Biochemist: The target is a Thioclava gamma-glutamylcyclotransferase AIG2-like domain-containing protein: MTLPYFAYGSNLLTARLAARCPSVRVIGTGRLPGHRLDFSKYGRDGSGKATITQGAGTVPGVLFAIAAEDIPALDAAEGAGTHYDKIDVVLEDGRRAFTYRALMRREGIAPFAWYLALIRAGRAEHGLGAQDLCAITAEPDPEPNRPGFIAARTALQQAGYRDWRAAL

The starting minibinder is: KKMSDAQLAIFMDVDEDDFDEDMDEPLAEKRLKAYLAMYKRAKKSLTKKQLKEFKKRYKPNFKKLYKVFKKHGNKKNAKKLKAMM

Predicted structure:
């Protein structure tokens, strides 16, 4: 049994998501109406992570099929119930999916550049465009060997970005 | 049988898997189920050296979850977490 997952952030990059959820399959692209994307989810490392909030707009993303046995690992990685809330959404074309929405938000925080690179690379992989991301100011990560950066760089390399900065 | 470099790097990335020690017990049980499944995959797919590193990186999260089960008197689940450390 598979469940439909709508990804709009760093999980857009299939190499990254598949490493955590080996069962993952791309169903296709989708659009989430009545929402906007920002980077106000407060990360444990002090950086902003992607989230959605209700409002004017549409959020582009990818609908993935994931086997039920892989969902607990995804929930754990998202800190489900503490950092992100797991919610049900209806895409513009009527398809239903679950997604994650921030529980821990802060105004005035910025994503790390490598985190934004993950999202831009995922958008490029699925042909989603990145016009809405041009206004996002990212900060350099002050820690050169952060495990999250190492994971991001490795996934970006697997996706064809020998230098992760090329995805910006 | 072995993980790729990308899979290993993601498997070792615990930074976003953060939770509050006052987590309710049903949610804690779901998180334990995830950790047990991840640990089973790690034992199957990692070398002894890589498994030692996996345990080291997840140990803070295992300890937090251990405290939740100890607070609720769930000795069985607390013991499962100790076995992974």
């Amino acid at each position: 049994m598979t469940l439909p997952y709508f990804a709009y952030g760093s999980n857009l990059l299939t190499a990254r998501l598949a490493a955590r959820c080996p069962s993952v399959r791309v169903i296709g692209t989708g659009r989430l109406p009545g929402h906007r994307l920002d980077f106000s989810k407060y990360g444990r490392d002090g950086s902003g992570k992607a989230t959605i909030t209700q409002g004017a707009g549409t959020v582009p993303g990818v609908l993935f099929a994931i086997a039920a046995e892989d969902i607990p690992a995804l929930d754990a990685a998202e800190g489900a119930g503490t950092h992100y809330d797991k919610i049900d959404v209806v895409l513009e074309d009527g398809r239903r999916a679950f997604t994650y929405r921030a529980l821990m938000r802060r105004e005035g925080i910025a994503p790390f550049a490598w985190y934004l690179a993950l999202i831009r690379a995922g958008r490029a992989e699925h042909g989603l465009g990145a016009q809405d991301l041009c206004a996002i100011t990212a900060e350099p990560d002050p820690e050169p060997n952060r495990p999250g950066f190492i994971a991001a760089r490795t996934a970006l390399q697997q996706a064809g970005y020998r230098d992760w900065r090329a995805a910006l | 049988k072995k993980m790729s470099d990308a899979q290993l790097a993601i498997f070792m990335d615990v930074d976003e898997d953060d939770f509050d020690e006052d987590m309710d017990e049903p949610l804690a049980e779901k998180r334990l189920k995830a950790y047990l499944a991840m640990y089973k995959r790690a034992k199957k797919s990692l070398t002894k050296k890589q498994l030692k590193e996996f345990k080291k990186r997840y140990k803070p999260n295992f300890k937090k979850l251990y405290k939740v089960f100890k607070k609720h008197g769930n000795k069985k689940n607390a013991k499962k977490l100790k076995a992974m450390m």

Where does it sit?

Structural biologist: Its first helix lies against target Ala19, Arg20 and Ala151, its second against Pro72 through Gly81, and the acidic loop between them near Arg44 and His83. Every structure and binding outcome here is computed, not measured.

Biochemist: Binder Asp15, in the loop, hydrogen-bonds to target Gly148's backbone; Arg31, in helix 2, contacts Ala76 and Ala80. Would D15E with R31K disrupt binding?

Structural biologist: No, predicted binding improves, and both carry forward. Glu15 salt-bridges target Lys41 and hydrogen-bonds to His83 and Arg44's backbone, while Lys31 bonds to Ala80 and Thr82. Glutamate's reach may help, but neither substitution is isolated.

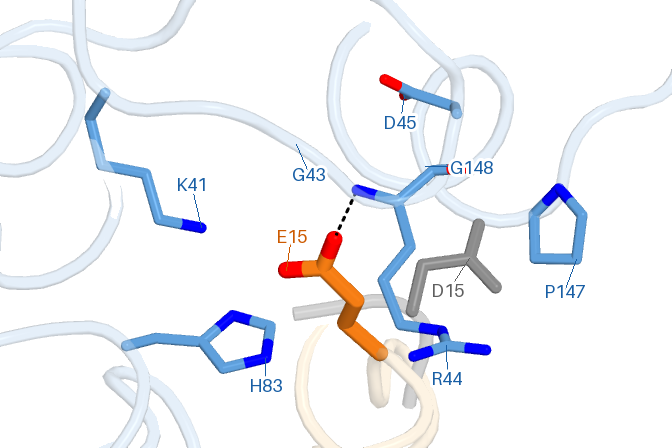
D15E near target Lys41, Arg44 and His83, with the old side chain gray, the new orange and target residues blue. Here and below, any dashes link polar atoms that lie close in one sampled model; a bond that most other predictions lack is treated as absent in the text.

Biochemist: In the loop, binder Glu16 rests against target Arg44 and Met23 grazes Thr82. Would E16Q with M23I make binding worse or better?

Structural biologist: Worse, by prediction. Gln16 keeps that contact and Ile23 still grazes Thr82, but Glu15 lets go of target Arg44. Removing negative charge beside an arginine may contribute.

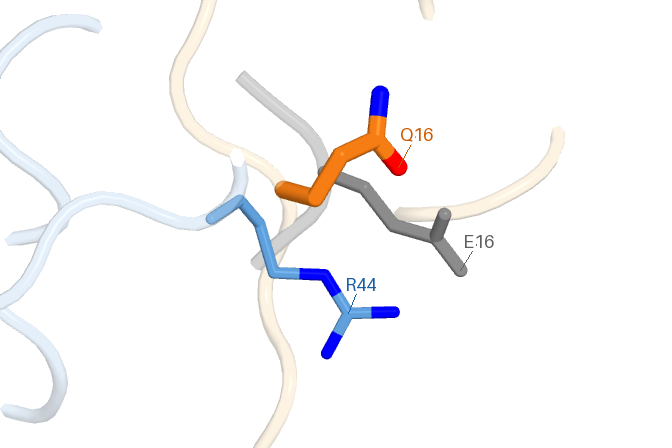
E16Q beside target Arg44.

Biochemist: Binder Arg41, in helix 2, hydrogen-bonds to the backbone of target Ala19 and Arg20 and touches Pro22; Glu53, in helix 3, has no lasting contact. Which way would R41V with E53I move binding?

Structural biologist: Sharply downward, the prediction says. Val41 only brushes the target, Ile53 stays clear, and the binder shifts, shedding helix 1 contacts. The lost hydrogen bonds may have steadied this pose.

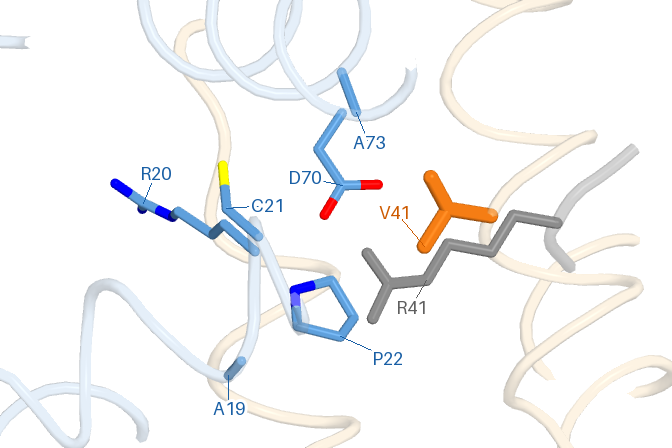
R41V near target Ala19, Arg20 and Pro22.

Biochemist: Binder Gln7, in helix 1, touches target Ala19, loop Asp17 bonds to Thr82, and Ala34, in helix 2, meets Pro72. True or false: Q7D, D17K and A34L would outperform the best design so far.

Structural biologist: False, the variant is predicted to underperform badly. Asp7 adds a bond to target Gln158 and Leu34 meets Asp75 and Ala76, but Lys17 detaches. Positive charge may suit this loop poorly, given the target's basic residues nearby.

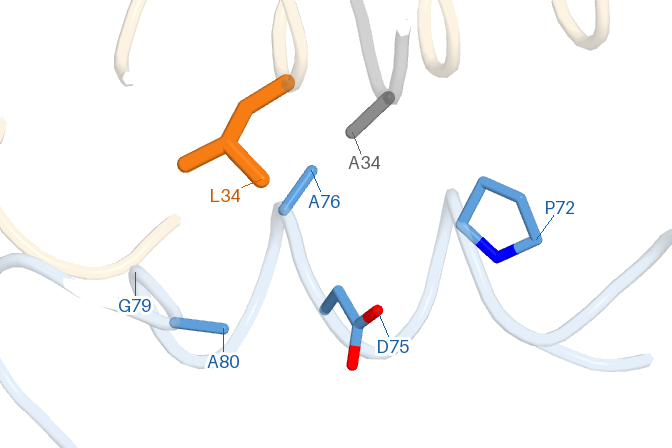
A34L near target Pro72, Asp75 and Ala76.

Biochemist: Binder loop Asp13 salt-bridges target Arg20, Glu15 pairs with Lys41, and Tyr35, in helix 2, touches Ala76. Do D13P, E15V and Y35E reduce affinity?

Structural biologist: Yes, predicted affinity falls steeply, and no reliable placement emerges. Removing two salt-bridging carboxylates is a plausible cause, though proline could also distort the loop.

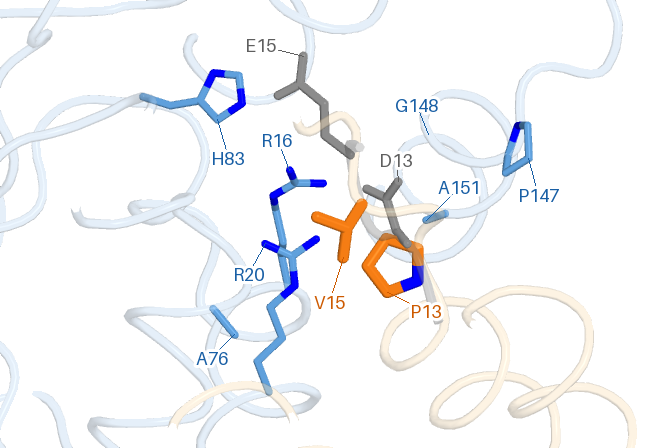
E15V and D13P, with target Arg20, His83 and Ala151.

Biochemist: Binder Glu15 also bonds to target Arg44 and His83, and Arg41 to the backbone of Ala19 and Arg20. Would E15D with R41K disrupt binding?

Structural biologist: Yes, severely in the prediction. Asp15 keeps its salt bridge but loses both hydrogen bonds, and binder Lys41 trades its backbone bonds for target Asp70. Both charges are preserved, so length and hydrogen-bonding geometry apparently matter.

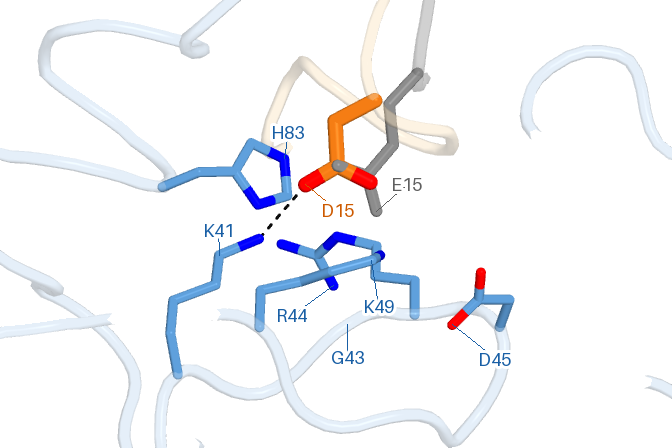
E15D near target Lys41, Arg44 and His83.

Biochemist: Binder Ile10, in helix 1, nestles among target Arg16, Ala19, Arg20 and Ala151, and Ala34 meets Pro72. Would I10M with A34K be worse or better?

Structural biologist: Much worse, as modelled, with no trustworthy pose. Flexible methionine may fit less well than branched isoleucine, or lysine may crowd helix 2.

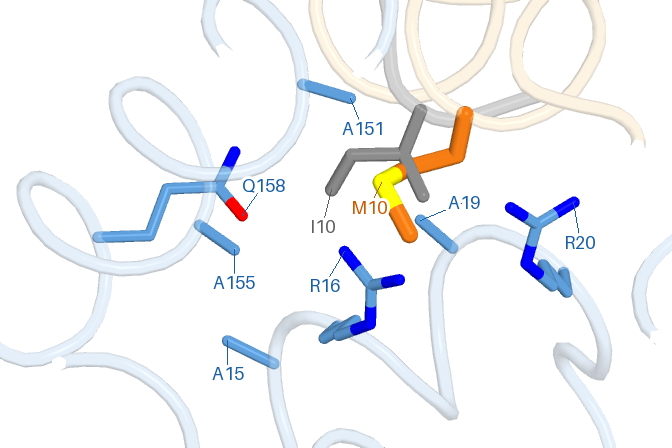
I10M, with target Arg16, Ala19, Arg20 and Ala151.

Biochemist: Binder Phe11, in helix 1, grazes target Ala19, Asp13 pairs with Arg20, and Asp17 bonds to Thr82. Where would F11Y, D13N and D17S take binding?

Structural biologist: Far downward, most likely, going by the prediction. Asn13 keeps a backbone bond to target Arg20 but loses the salt bridge, while Tyr11 and Ser17 only skim the surface. Again, lost loop charge is a suspect.

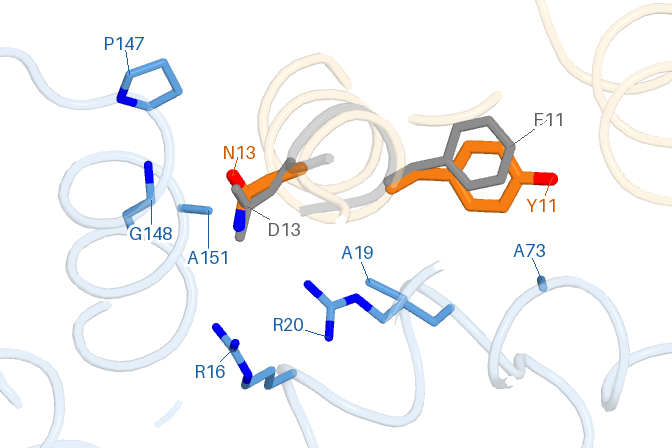
D13N and F11Y near target Ala19, Arg20 and Ala151.

Biochemist: Take binder Asp17, bonded to target Thr82, and Arg41, bonded to Ala19 and Arg20. True or false: D17T with R41L would outperform the best design so far.

Structural biologist: False, predicted binding is far weaker. Thr17 touches target His83 and Leu41 keeps Pro22, but their hydrogen bonds are gone and helix 1 loses contacts. Hydrophobic contact alone seems not to replace them.

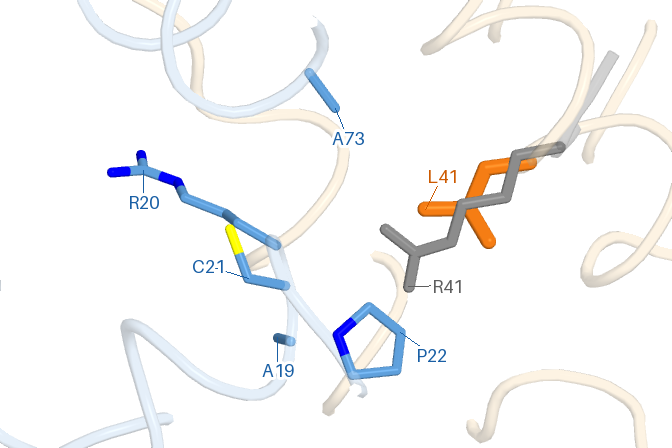
R41L near target Ala19, Arg20 and Pro22.

Biochemist: Binder Ala6, in helix 1, touches target Gln158, and Ala34 meets Pro72. Do A6E and A34E reduce affinity?

Structural biologist: Yes, computed affinity drops greatly. Glu6 moves to target Thr154, and Glu34 lands beside Asp75, where like charges probably repel. Lys31 also loses Thr82. With leucine and lysine appearing in weaker variants too, size may matter at 34.

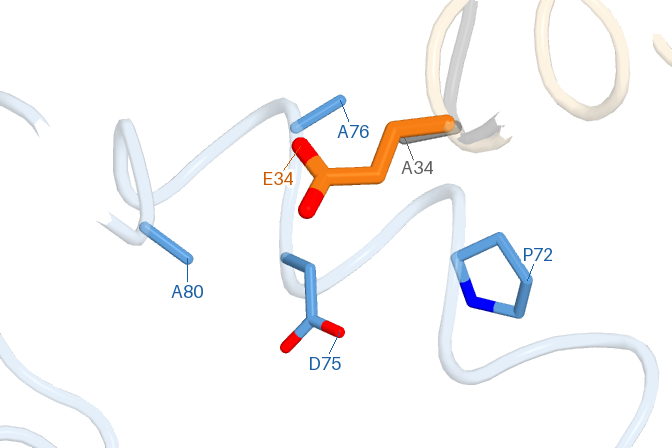
A34E near target Pro72 and Asp75.

Biochemist: In helix 2, binder Ala37 touches target Pro72, and Arg41 holds the Ala19 and Arg20 backbone. Would A37S with R41V disrupt binding?

Structural biologist: Yes, predicted binding suffers greatly. Ser37 keeps its contact, but Val41 has none, and Gln7 and Ile10 lose target Ala19 and Arg20, respectively. This design appears to rely on its arginine.

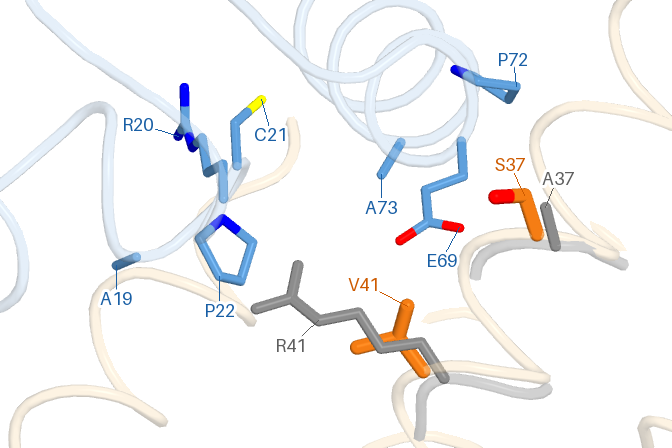
R41V and A37S near target Arg20, Pro22 and Pro72.

Biochemist: Binder Ile10 lies against target Arg16 and Arg20, and Glu16 against Arg44. Would I10R with E16V be worse or better?

Structural biologist: Far worse, by prediction, and the binder finds no convincing position. Arginine between two target arginines probably meets repulsion, though valine also removes a loop charge.

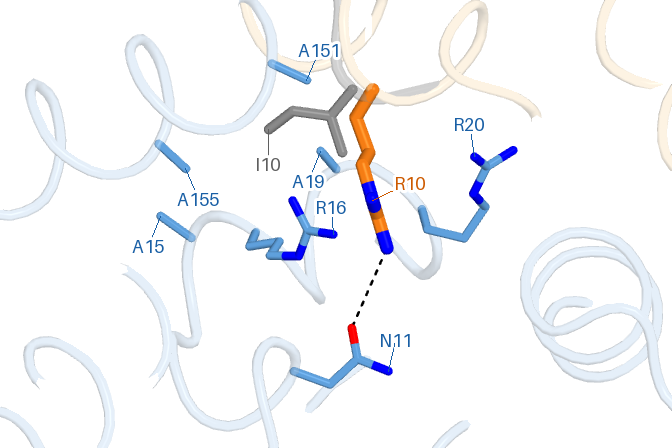
I10R, with target Arg16, Ala19 and Arg20.

Biochemist: Binder Ala9, in helix 1, touches target Thr154; in helix 2, Lys30 has no stable contact and Ala37 meets Pro72. Which way would A9I, K30Q and A37G move binding?

Structural biologist: Upward, in the prediction, so all three carry forward. Ile9 reaches target Ile150 as well as Thr154, while Gln30 and Gly37 make only glancing contacts. Lys31 gains a bond to Gly79's backbone. Extra hydrophobic burial may help, but the credit can't be divided.

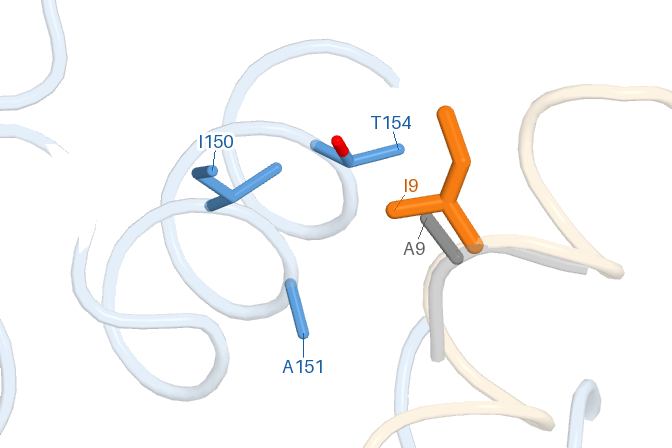
A9I near target Ile150, Ala151 and Thr154.

Biochemist: Binder Arg41 now touches target Pro22 and salt-bridges Asp70, while binder Lys44, a turn further along, has no regular partner. True or false: R41V with K44R would outperform the best design so far.

Structural biologist: True, as predicted, and both are kept. Val41 retains target Pro22, and binder Arg44 takes over the Asp70 salt bridge. Unlike in earlier valine variants, position 41 has already given up its backbone bonds and a neighbor assumes its polar role, which may explain the reversal.

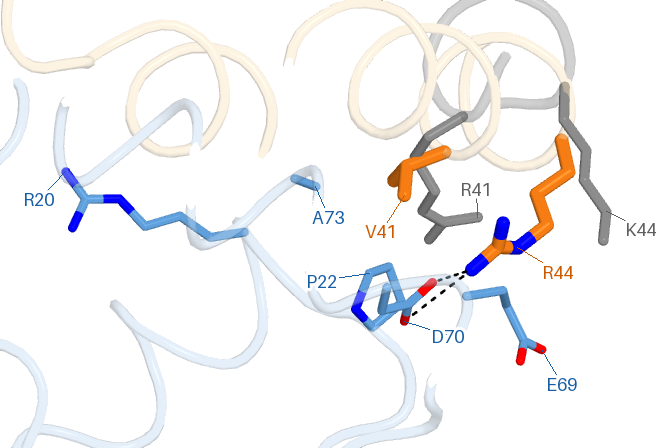
R41V and K44R near target Pro22 and Asp70.

Biochemist: Binder Glu16 bonds through its backbone to target His83, Asp17 bonds to Thr82, and Pro26, in helix 2, lacks a partner. Do E16N, D17L and P26E reduce affinity?

Structural biologist: Yes, predicted affinity decreases. Asn16 only brushes target Arg44 and His83, and neither Leu17 nor Glu26 holds a contact. The loop may miss its two carboxylates.

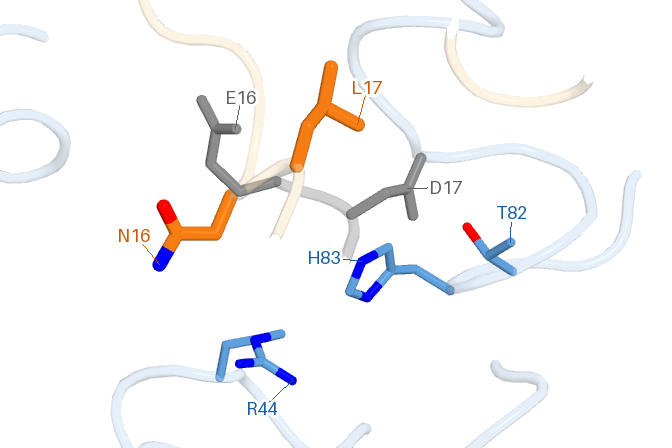
E16N and D17L near target Arg44, Thr82 and His83.

Biochemist: Binder Glu16 bonds to target His83, Ser45 in helix 2 grazes Pro22, and Glu53 stays clear. Would E16N, S45K and E53I disrupt binding?

Structural biologist: No, predicted binding looks undisturbed, and the best design so far stands. Asn16 bonds to target Lys41 and His83, Lys45 rests against Pro22, and Ile53 remains free. These gains may offset the lost Glu15 and Asp18 salt bridges and Asp17's bond to Thr82.

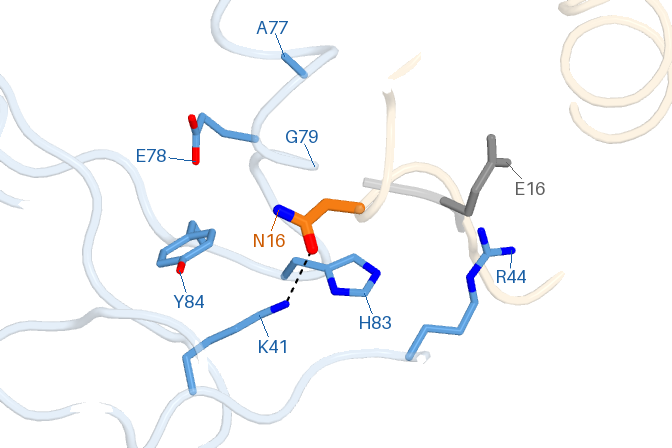
E16N near target Lys41, Glu78 and His83.

Biochemist: Starting again from binder Glu16 on target His83 and Asp17 on Thr82, would just E16N and D17L be worse or better?

Structural biologist: Worse, as computed. Asn16 moves to target Ala76 and Gly79, Leu17 skims Arg44, and Lys31 loses its Gly79 bond. The earlier decline therefore needs no help from P26E. Since E16N also appears in a tie, D17L is the likelier burden, perhaps through lost charge.

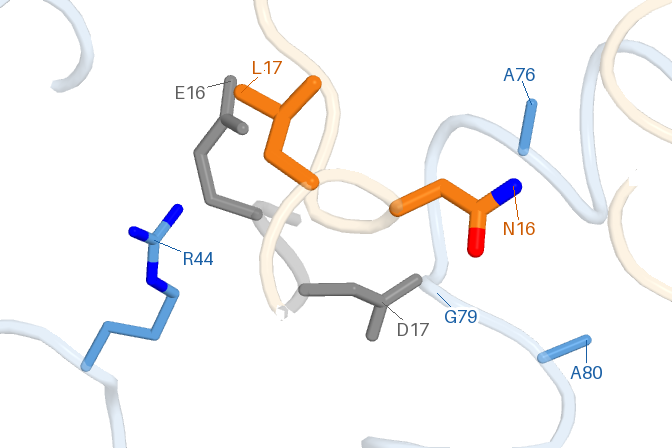
E16N and D17L near target Arg44, Ala76 and Gly79, with the old binder laid onto the new pose.

Biochemist: Which design is best overall?

Structural biologist: The one carrying A9I, D15E, K30Q, R31K, A37G, R41V and K44R, with a confidently modelled interface and far better predicted binding than the start: KKMSDAQLIIFMDVEEDDFDEDMDEPLAEQKLKAYLGMYKVAKRSLTKKQLKEFKKRYKPNFKKLYKVFKKHGNKKNAKKLKAMM

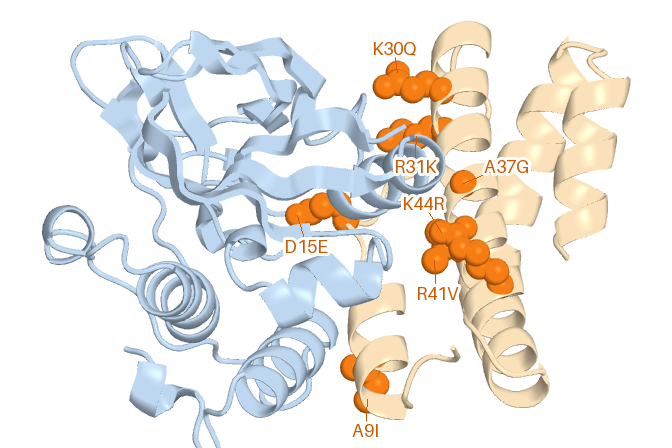
The final complex, with the target pale blue, the binder pale orange and side chains that differ from the start as orange spheres.

Biochemist: What does this target want from a binder?

Structural biologist: The predictions favor branched hydrophobic side chains at binder positions 9 and 10, against target Ile150, Ala151 and Ala19. They favor an acidic loop: Asp13 for target Arg20, the longer Glu15 for Lys41 and His83, Asp17 near Thr82, and Asp18 for Arg44. In helix 2, they favor Lys31 bonding to target Gly79, Ala80 and Thr82, a small residue at 34, and Val41 on Pro22 when binder Arg44 pairs with Asp70.

They disfavor stripping the loop's charge, putting arginine at 10 or an acid beside target Asp75, and removing binder Arg41 with nothing to take over. Because substitutions come in groups, each preference remains an inference.